Side-chain swaps in a minibinder against a peptidase C39 domain

The target is a peptidase C39 domain-containing protein from the Terrabacteria group, possibly just one domain of it: MRPDESCVLDVVRYPQRFAPDEWPAGAVLAGEGAQHWSDRACGLACLRMVFDHFGLPVPSQWELLVEALELDAYTPRGWKHQGLADLAVRRGLVAVPLAIGGVDELHALLRGGGPVIVSVTHELPVDGRRGGHLVVVAGVRIPEHEVVFRDPSRWGGENSVVPAERFVQSFSGRGIAFSRAT

The starting binder is 67 residues long: SLKSEAKNPRFILIVLLNIDEDVFDEKDKKKLKRIRKILKSQKKPFSKMTNEEINKLFEKVKKIIDE

Computed backbone of the complex, before any changes:
Amino acid sequence: MRPDESCVLDVVRYPQRFAPDEWPAGAVLAGEGAQHWSDRACGLACLRMVFDHFGLPVPSQWELLVEALELDAYTPRGWKHQGLADLAVRRGLVAVPLAIGGVDELHALLRGGGPVIVSVTHELPVDGRRGGHLVVVAGVRIPEHEVVFRDPSRWGGENSVVPAERFVQSFSGRGIAFSRAT
Amino acid sequence: SLKSEAKNPRFILIVLLNIDEDVFDEKDKKKLKRIRKILKSQKKPFSKMTNEEINKLFEKVKKIIDE
């Protein structure tokens, strides 16, 4: 793969909201119901996108939430990136939480490994906030200077590409890199 | 463990540059700091290096890993 070549991976979007039939009637997990977890399941949906990309079995979001809570992967401040990585390692992937210095490093991670889960502000508002929501980076387009992503929120149903300049202004600089095991 | 022959040298180099050093013991932290000096001294970003350039850089890094 040549330097400066666009890299856009095939990543199928999964939504974070639980469908009505995915949540057992009256069930609670960690004292919370379907709406609470639908509002917070961005990390789980992102993992399902990564599993699909690598051709792994894609667990239901319910199953993945149960497993994640057993690992203590969720906190009031959001998903532990190491907890999400551990769920991927259980399925045979290399998964590494790390700092990511910008779009050039995202591009290199896509070329060398696979999709990257990153922390951004929901809807990429360009208002100084950086983080709080998880999306999958599927690609970097050169010369267009664009980031291609899959956002599991409702907004992500209509929004999958933005200028790199917009993306980086909401990007926390942290994420999870993935690759096949050797 | 980075002692096995790597199939994804570009991925490994980016991870080494950016992973939290606190996941390593003190001996490996010293190696990581030496590795990072090499990685940060490159004249161009990894995204602009050919696979051959990446492989040559990785071989330098591997020597430190294997000490």

The site on the target consists of a helix, from Asp104 to Gly113, and the neighboring strands around Val94 to Ala99 and Ala177 to Ser179. Much of it is nonpolar, but the helix also presents the acids Asp104 and Glu105 and the basic Arg111. The binder starts with its first helix lying across this surface, making contact through Arg10, Phe11, Ile14, Val15 and Asn18, while its loop around Ser47 meets the target helix.

All structures here are computed, and each effect on binding is an estimate drawn from those models, with nothing measured. Every mutant is made from and compared with the baseline, meaning the best design so far.

1. Leu17Lys is predicted to stabilize the complex. The original leucine, in the binder's first helix, only grazes target Glu105 and has nothing to offer a carboxylate. Lysine has a longer reach and a positive tip, and it forms a salt bridge with that glutamate. Next door, binder Asn18 also picks up a hydrogen bond to the backbone of target Ala99. The gain plausibly comes from this better polar pairing, and Lys17 goes into the baseline.

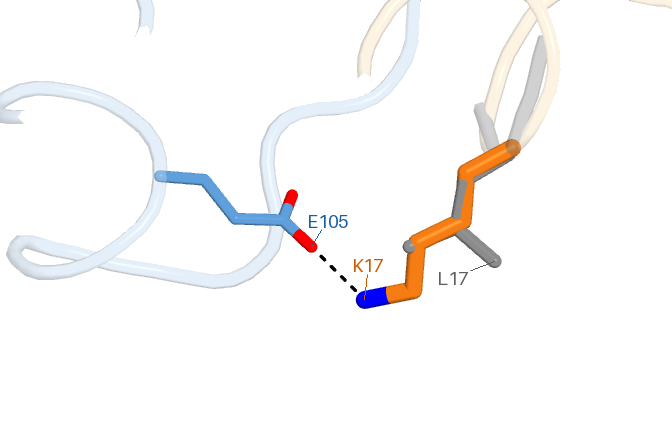
Leu17Lys beside target Glu105, with the old side chain in gray, the new one in orange and the target in blue. Each close-up shows one of several predicted models, with close polar atoms joined by dashes; the text follows the consensus of the predictions, so the two can differ.

2. With Phe11Val, predicted binding is weaker. The phenylalanine extends from the first helix into the patch between the target's helix and strands, touching Val94, Leu109, Gly112, Ala177, Phe178 and Ser179. Valine reaches only Gly112. Both side chains are hydrophobic, so the likely problem is that valine is too short to cover the patch.

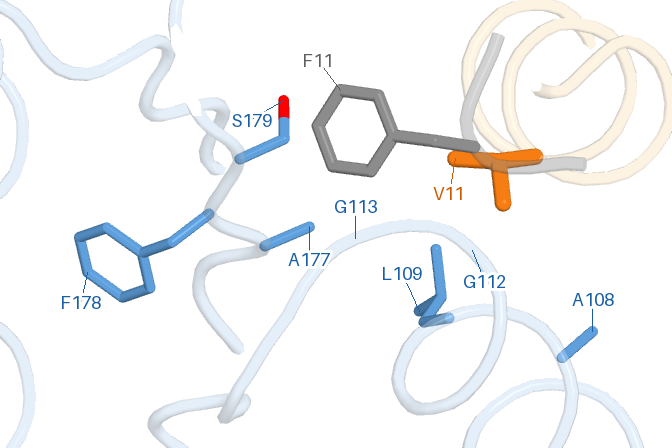
Phe11Val, with target residues including Leu109, Gly112, Ala177 and Phe178.

3. Phe11Met together with Lys48Trp leaves predicted affinity about where it was. Methionine keeps target Val94, Leu109, Ala177 and Phe178 within reach and adds Val96, though it gives up Gly112 and Ser179. In the binder's loop, Trp48 lies against target Met1, Arg2 and Pro3, where lysine only brushed Pro3. Meanwhile, binder Asn18 loses its packing against target Leu98, and binder Ile19 leaves target Val96. A long, flexible hydrophobic residue may be a fair substitute for the ring, but the tryptophan could be masking a cost. Neither swap is kept.

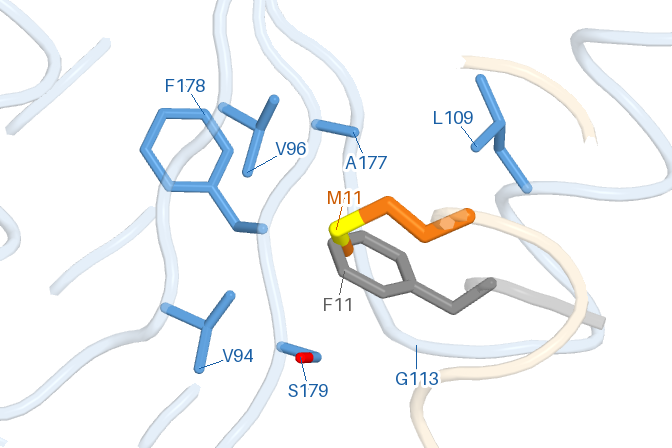
Phe11Met, with target residues including Val94, Val96, Leu109 and Phe178.

4. Combining Phe11Val with Asn18Tyr gives a large predicted loss. The mutant cannot be placed reliably on the target, so there are no new contacts to interpret. In the baseline, Asn18 rests against target Leu98 and Ala99 and hydrogen bonds to both Glu105 and the Ala99 backbone. Since Phe11Val alone carries a smaller penalty, the bulky tyrosine probably adds damage of its own.

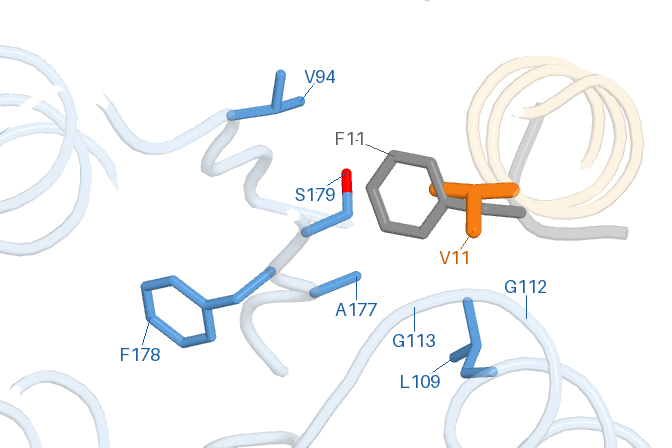
The Phe11Val swap of this pair, with target residues including Val94, Leu109 and Phe178.

5. Asn18Lys sharply decreases predicted affinity. Locally the swap looks reasonable: lysine still touches target Leu98, keeps the hydrogen bond to the Ala99 backbone and makes a salt bridge with Glu105. Binder Asn8 even gains a hydrogen bond to target Ser179. However, the asparagine's packing against Ala99 and its hydrogen bond to Glu105 disappear, as does the salt bridge from binder Lys17. One reading is that adjacent lysines compete for the same carboxylate, whereas a lysine and a small neutral amide can share it.

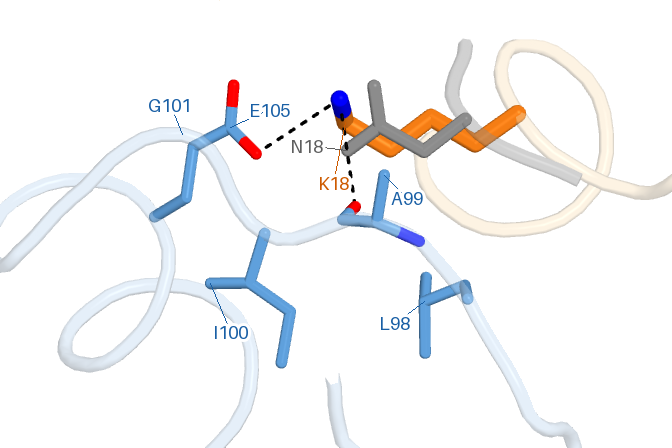
Asn18Lys, with target Leu98, Ala99, Ile100, Gly101 and Glu105.

6. Ala6Gly makes no appreciable difference to predicted binding. This position is in the loop ahead of the binder's first helix, and neither residue has a lasting contact with the target. Removing the methyl group seems to cost the interface nothing, and the baseline keeps alanine.

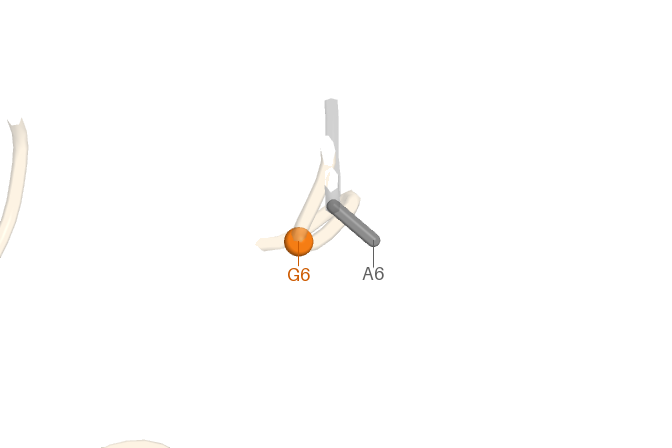
Ala6Gly, with no target residue near enough to be drawn.

7. For Glu5Leu, predicted affinity is essentially unchanged. The glutamate, in the same binder loop, skims target Ala181 and Thr182, while leucine makes no consistent contact. A hydrophobic side chain generally helps when it has somewhere to bury itself, and this one apparently finds no such place. The swap is dropped.

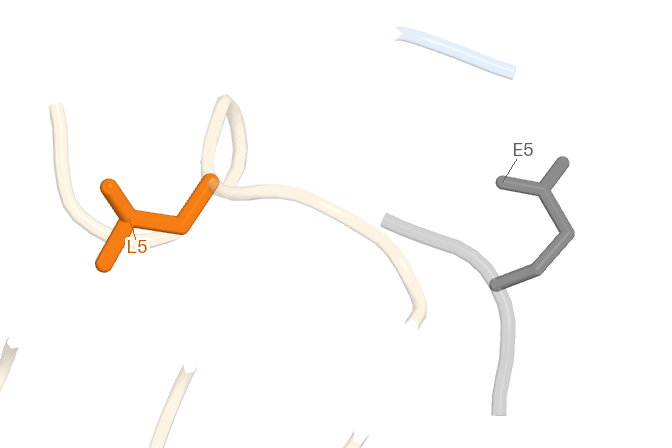
Glu5Leu, with the old binder laid onto the new pose and no target residue close enough to show.

8. Asn18Lys plus Pro45Asn is predicted to destabilize the complex severely. Lys18 behaves as it does in mutant 5, pairing with target Glu105 while binder Lys17 loses its salt bridge, and the hydrogen bond from binder Asn8 to target Ser179 reappears. In the binder's loop, Pro45 sits against target Asp104, which Asn45 hardly reaches. Asn18Lys produces a large loss unaided, so this result says little about position 45 except that asparagine there offers no rescue.

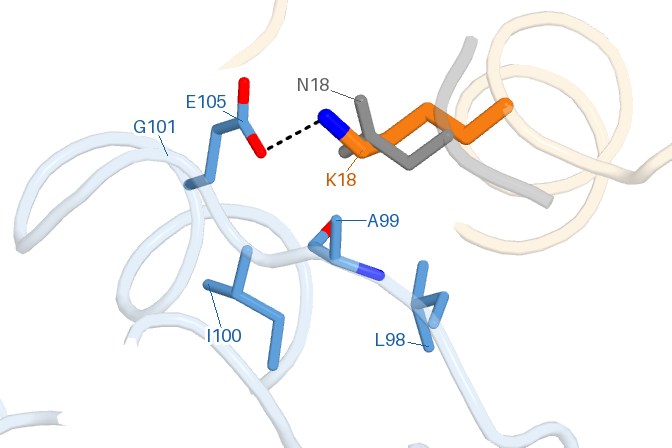
The Asn18Lys swap of this pair, with target Leu98 through Gly101 and Glu105.

9. Asn8His with Lys17His comes out level with the baseline in predicted binding. Like the asparagine it replaces, the loop residue His8 only brushes target Gly112, Ser179 and Arg180, and it adds a faint touch on Thr182. Binder Lys7 now leans on Thr182 too. His17 has no stable contact, so the salt bridge to target Glu105 is gone. Either the small additions offset that loss or the bridge matters less than mutant 1 suggests, and the pair cannot tell us which. Asn8 and Lys17 stay.

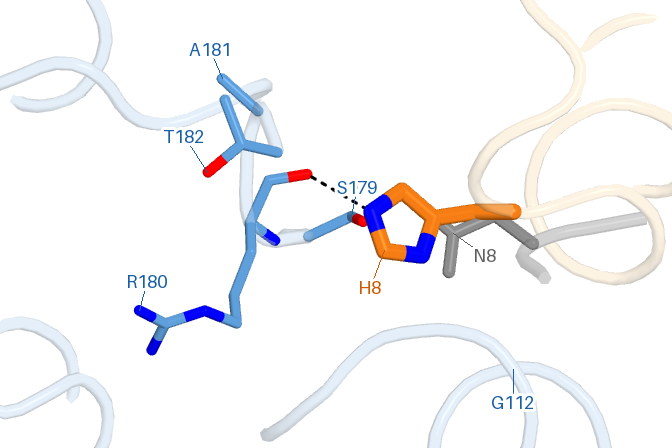
Asn8His, with target Gly112 and Ser179 through Thr182.

10. Val15Ile and Pro45Asp together bring neither a predicted gain nor a loss. On the first helix, isoleucine meets target Val96 just as valine does, although binder Phe11 slips off target Val94. Asp45 replaces the proline's packing against target Asp104 with a nearby negative charge. That would normally be unfavorable, but perhaps a loop has enough freedom and solvent around it to soften the repulsion. Neither swap is carried forward.

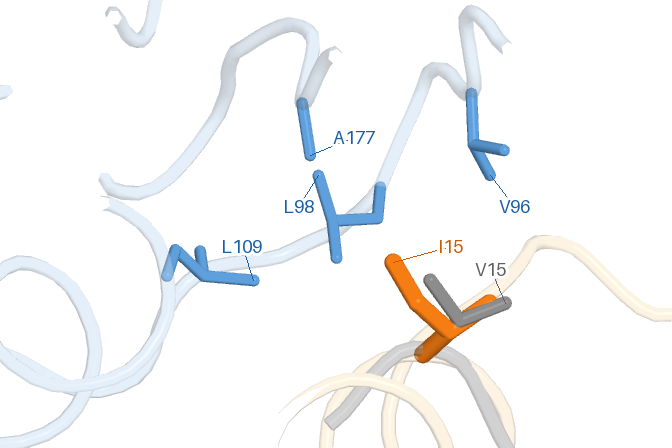
Val15Ile, with target Val96, Leu98, Leu109 and Ala177.

11. Predicted affinity holds steady with Asp66Asn. The position is near the end of the binder's third helix and does not engage the target as either acid or amide. Removing a charge there appears irrelevant to the interface, so the baseline stands.

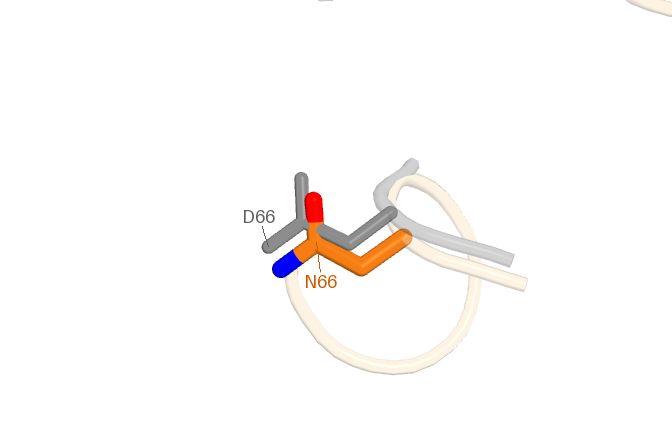
Asp66Asn, with no target residue within drawing distance.

12. Asn8Leu is predicted to leave the complex about as stable as before. Leucine retains the glancing contacts with target Gly112 and Ser179 and loses the one with Arg180, while binder Lys7 settles against Gly112. Taken with mutant 9, this suggests that position 8 is on the rim of the site, where polar and nonpolar residues are both tolerated. The asparagine remains.

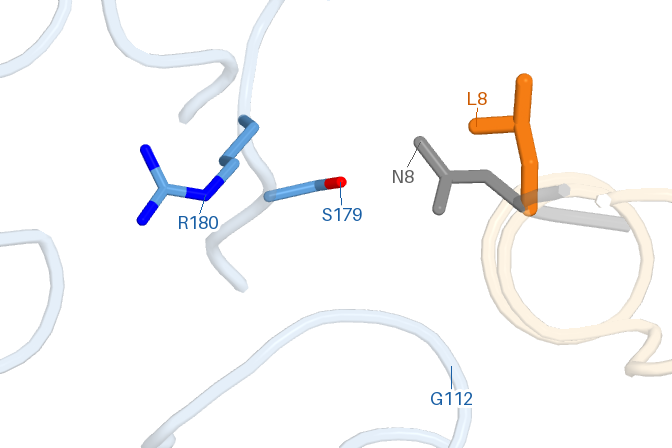
Asn8Leu, with target Gly112, Ser179 and Arg180.

13. With Phe11Trp and Asn18Phe, predicted binding is much weaker. Tryptophan covers the same target patch as phenylalanine, also touches Gly113 and hydrogen bonds to the backbone of Phe178. Phe18, in contrast, leaves target Leu98 and Ala99 and lies against Glu105 with no hydrogen bond to give it. Binder Lys17 loses its salt bridge as well. The contacts point to position 18 as the trouble, but the effect of Trp11 cannot be separated out.

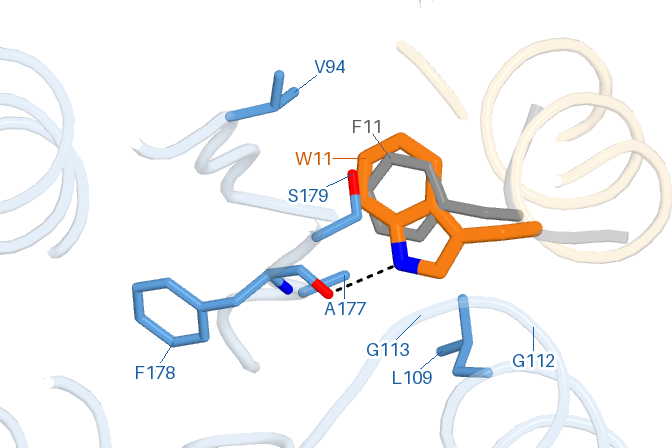
Phe11Trp, with target residues including Val94, Leu109, Gly113 and Phe178.

14. Asn18Phe by itself causes a steep drop in predicted affinity. No trustworthy bound arrangement emerges, so the explanation has to come from chemistry: a phenyl ring is much larger than an amide and cannot replace its hydrogen bonds to target Glu105 and Ala99. This swap is enough to account for the loss in mutant 13, which leaves the value of tryptophan at position 11 open.

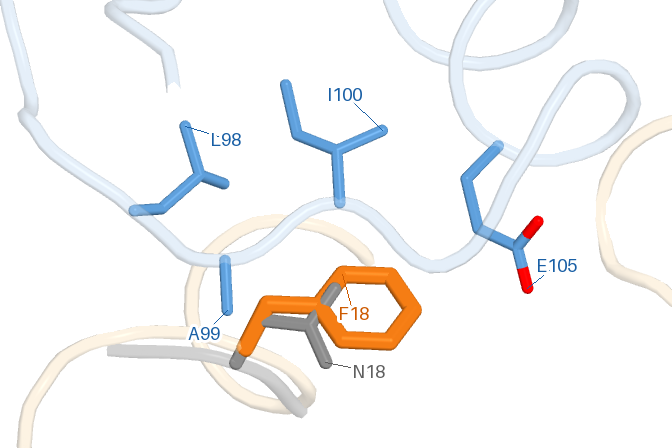
Asn18Phe, with target Leu98, Ala99, Ile100 and Glu105.

15. Asn51Tyr has little effect on predicted binding. The asparagine, in the binder's third helix, makes marginal contact with target Met1 and Arg111, and tyrosine keeps only the light touch on Met1. The larger side chain seems to find no surface to settle on, and it is not kept.

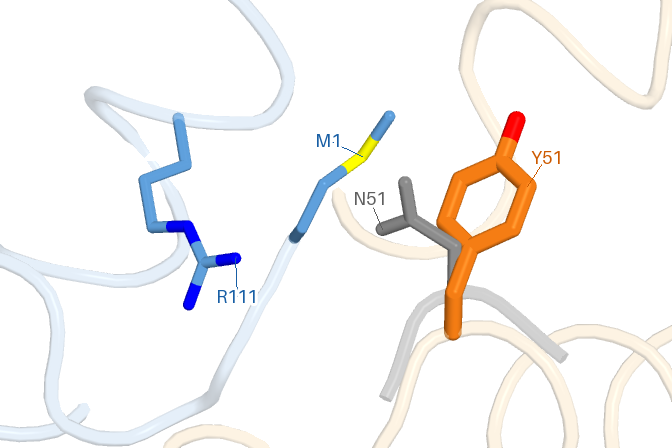
Asn51Tyr, with target Met1 and Arg111.

16. Ile14Val gives a large predicted gain. Isoleucine, on the first helix, presses against Glu105, Ala108 and Leu109 of the target helix. Valine, one carbon smaller, keeps Glu105 and Leu109 and lets go of Ala108. Elsewhere, binder Phe46 gains a backbone hydrogen bond to target Asp104, binder Val15 leaves target Val96, and binder Asn18 loses its hydrogen bond to the target Ala99 backbone. The smaller residue may let the binder reseat with its loop closer to the target helix, though these contacts do not fully explain so large an effect. Val14 joins Lys17 in the baseline.

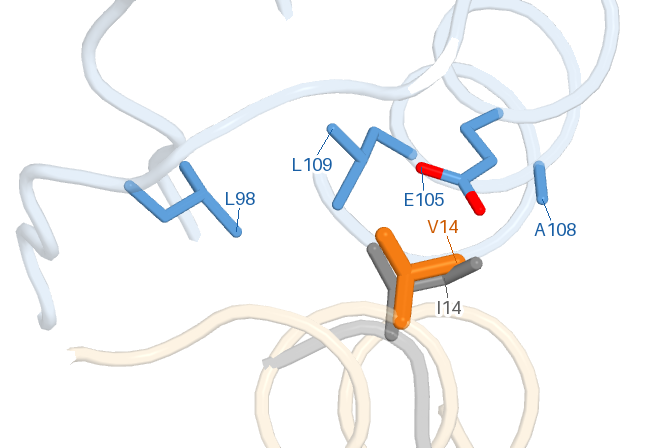
Ile14Val, with target Leu98, Glu105, Ala108 and Leu109.

17. Pairing Ala6Gly with Phe46Tyr increases predicted affinity. Gly6 again has no lasting contact with the target. In the binder's loop, Tyr46 does what phenylalanine did, lying against target Ala108 and hydrogen bonding through its backbone to Asp104, while binder Pro45 and Ser47 lose their packing against Asp104. The contacts offer no clear reason for the gain. Ala6Gly was neutral in mutant 6, which hints at the tyrosine, but that was on a different baseline. Both swaps are carried forward.

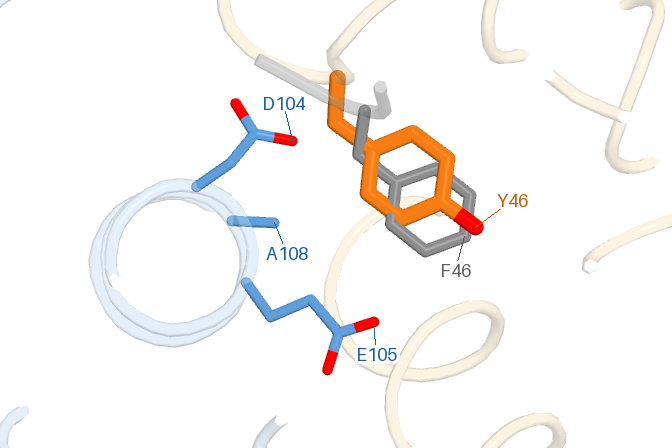
Phe46Tyr, with target Asp104, Glu105 and Ala108.

18. Asn18Tyr is predicted to destabilize the complex greatly. Tyrosine preserves the contacts with target Leu98 and Ala99, adds Gly101, and both touches and hydrogen bonds to Glu105. Yet binder Lys17 once more loses its salt bridge. Hydrogen bonding to the glutamate is apparently not sufficient, and the ring's bulk probably disturbs the fit around it. The baseline keeps Asn18.

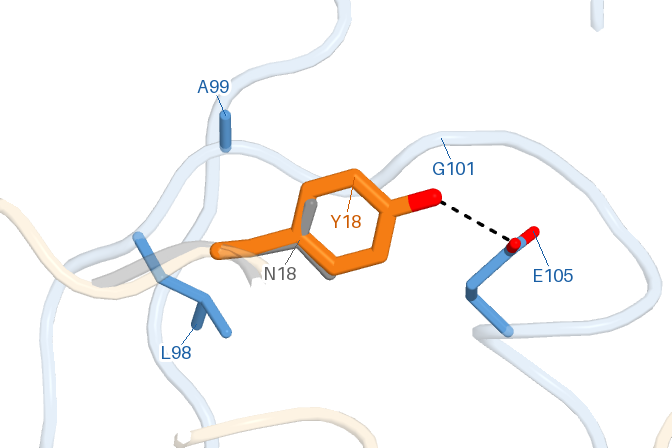
Asn18Tyr, with target Leu98, Ala99, Gly101 and Glu105.

The best design overall is mutant 17, which carries Ala6Gly, Ile14Val, Leu17Lys and Phe46Tyr. Its predicted binding is much stronger than that of the starting binder, and its interface is modelled with confidence.

Its sequence is: SLKSEGKNPRFILVVLKNIDEDVFDEKDKKKLKRIRKILKSQKKPYSKMTNEEINKLFEKVKKIIDE

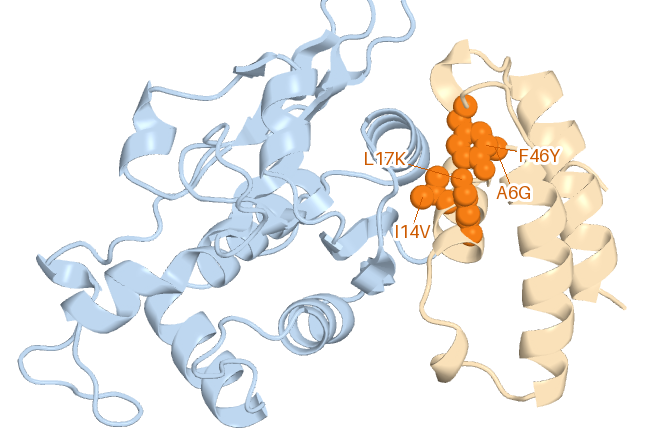
The whole final complex, with the target in pale blue, the binder in pale orange and the side chains that differ from the start as orange spheres.

Against this target, the predictions favor an interface carried by binder positions 11, 14, 17 and 18 on the first helix. Position 11 calls for a hydrophobic side chain long enough to reach target Val94, Leu109 and Phe178. Phenylalanine does this, methionine may, and valine falls short. At position 14, facing the target helix, the size preference reverses, with valine well ahead of isoleucine.

Around target Glu105, the favored arrangement is lysine at binder position 17 and the compact, neutral asparagine at 18. Lysine outranks leucine at 17, though histidine is tolerated in a double mutant. Position 18 is the least forgiving one tested: lysine, phenylalanine and tyrosine all bring large predicted losses, even when they make attractive contacts of their own.

Further support comes from binder Tyr46 and Ser47, which hydrogen bond to target Asp104 and rest against Ala108 and His107 respectively, and from binder Asn51, which hydrogen bonds to target Arg111 in the final model. Tyr46 is favored as tested, alongside Gly6. The swaps tried at binder positions 5, 8, 51 and 66 change little. The main things the predictions warn against are a short side chain at 11 and extra bulk or positive charge at 18.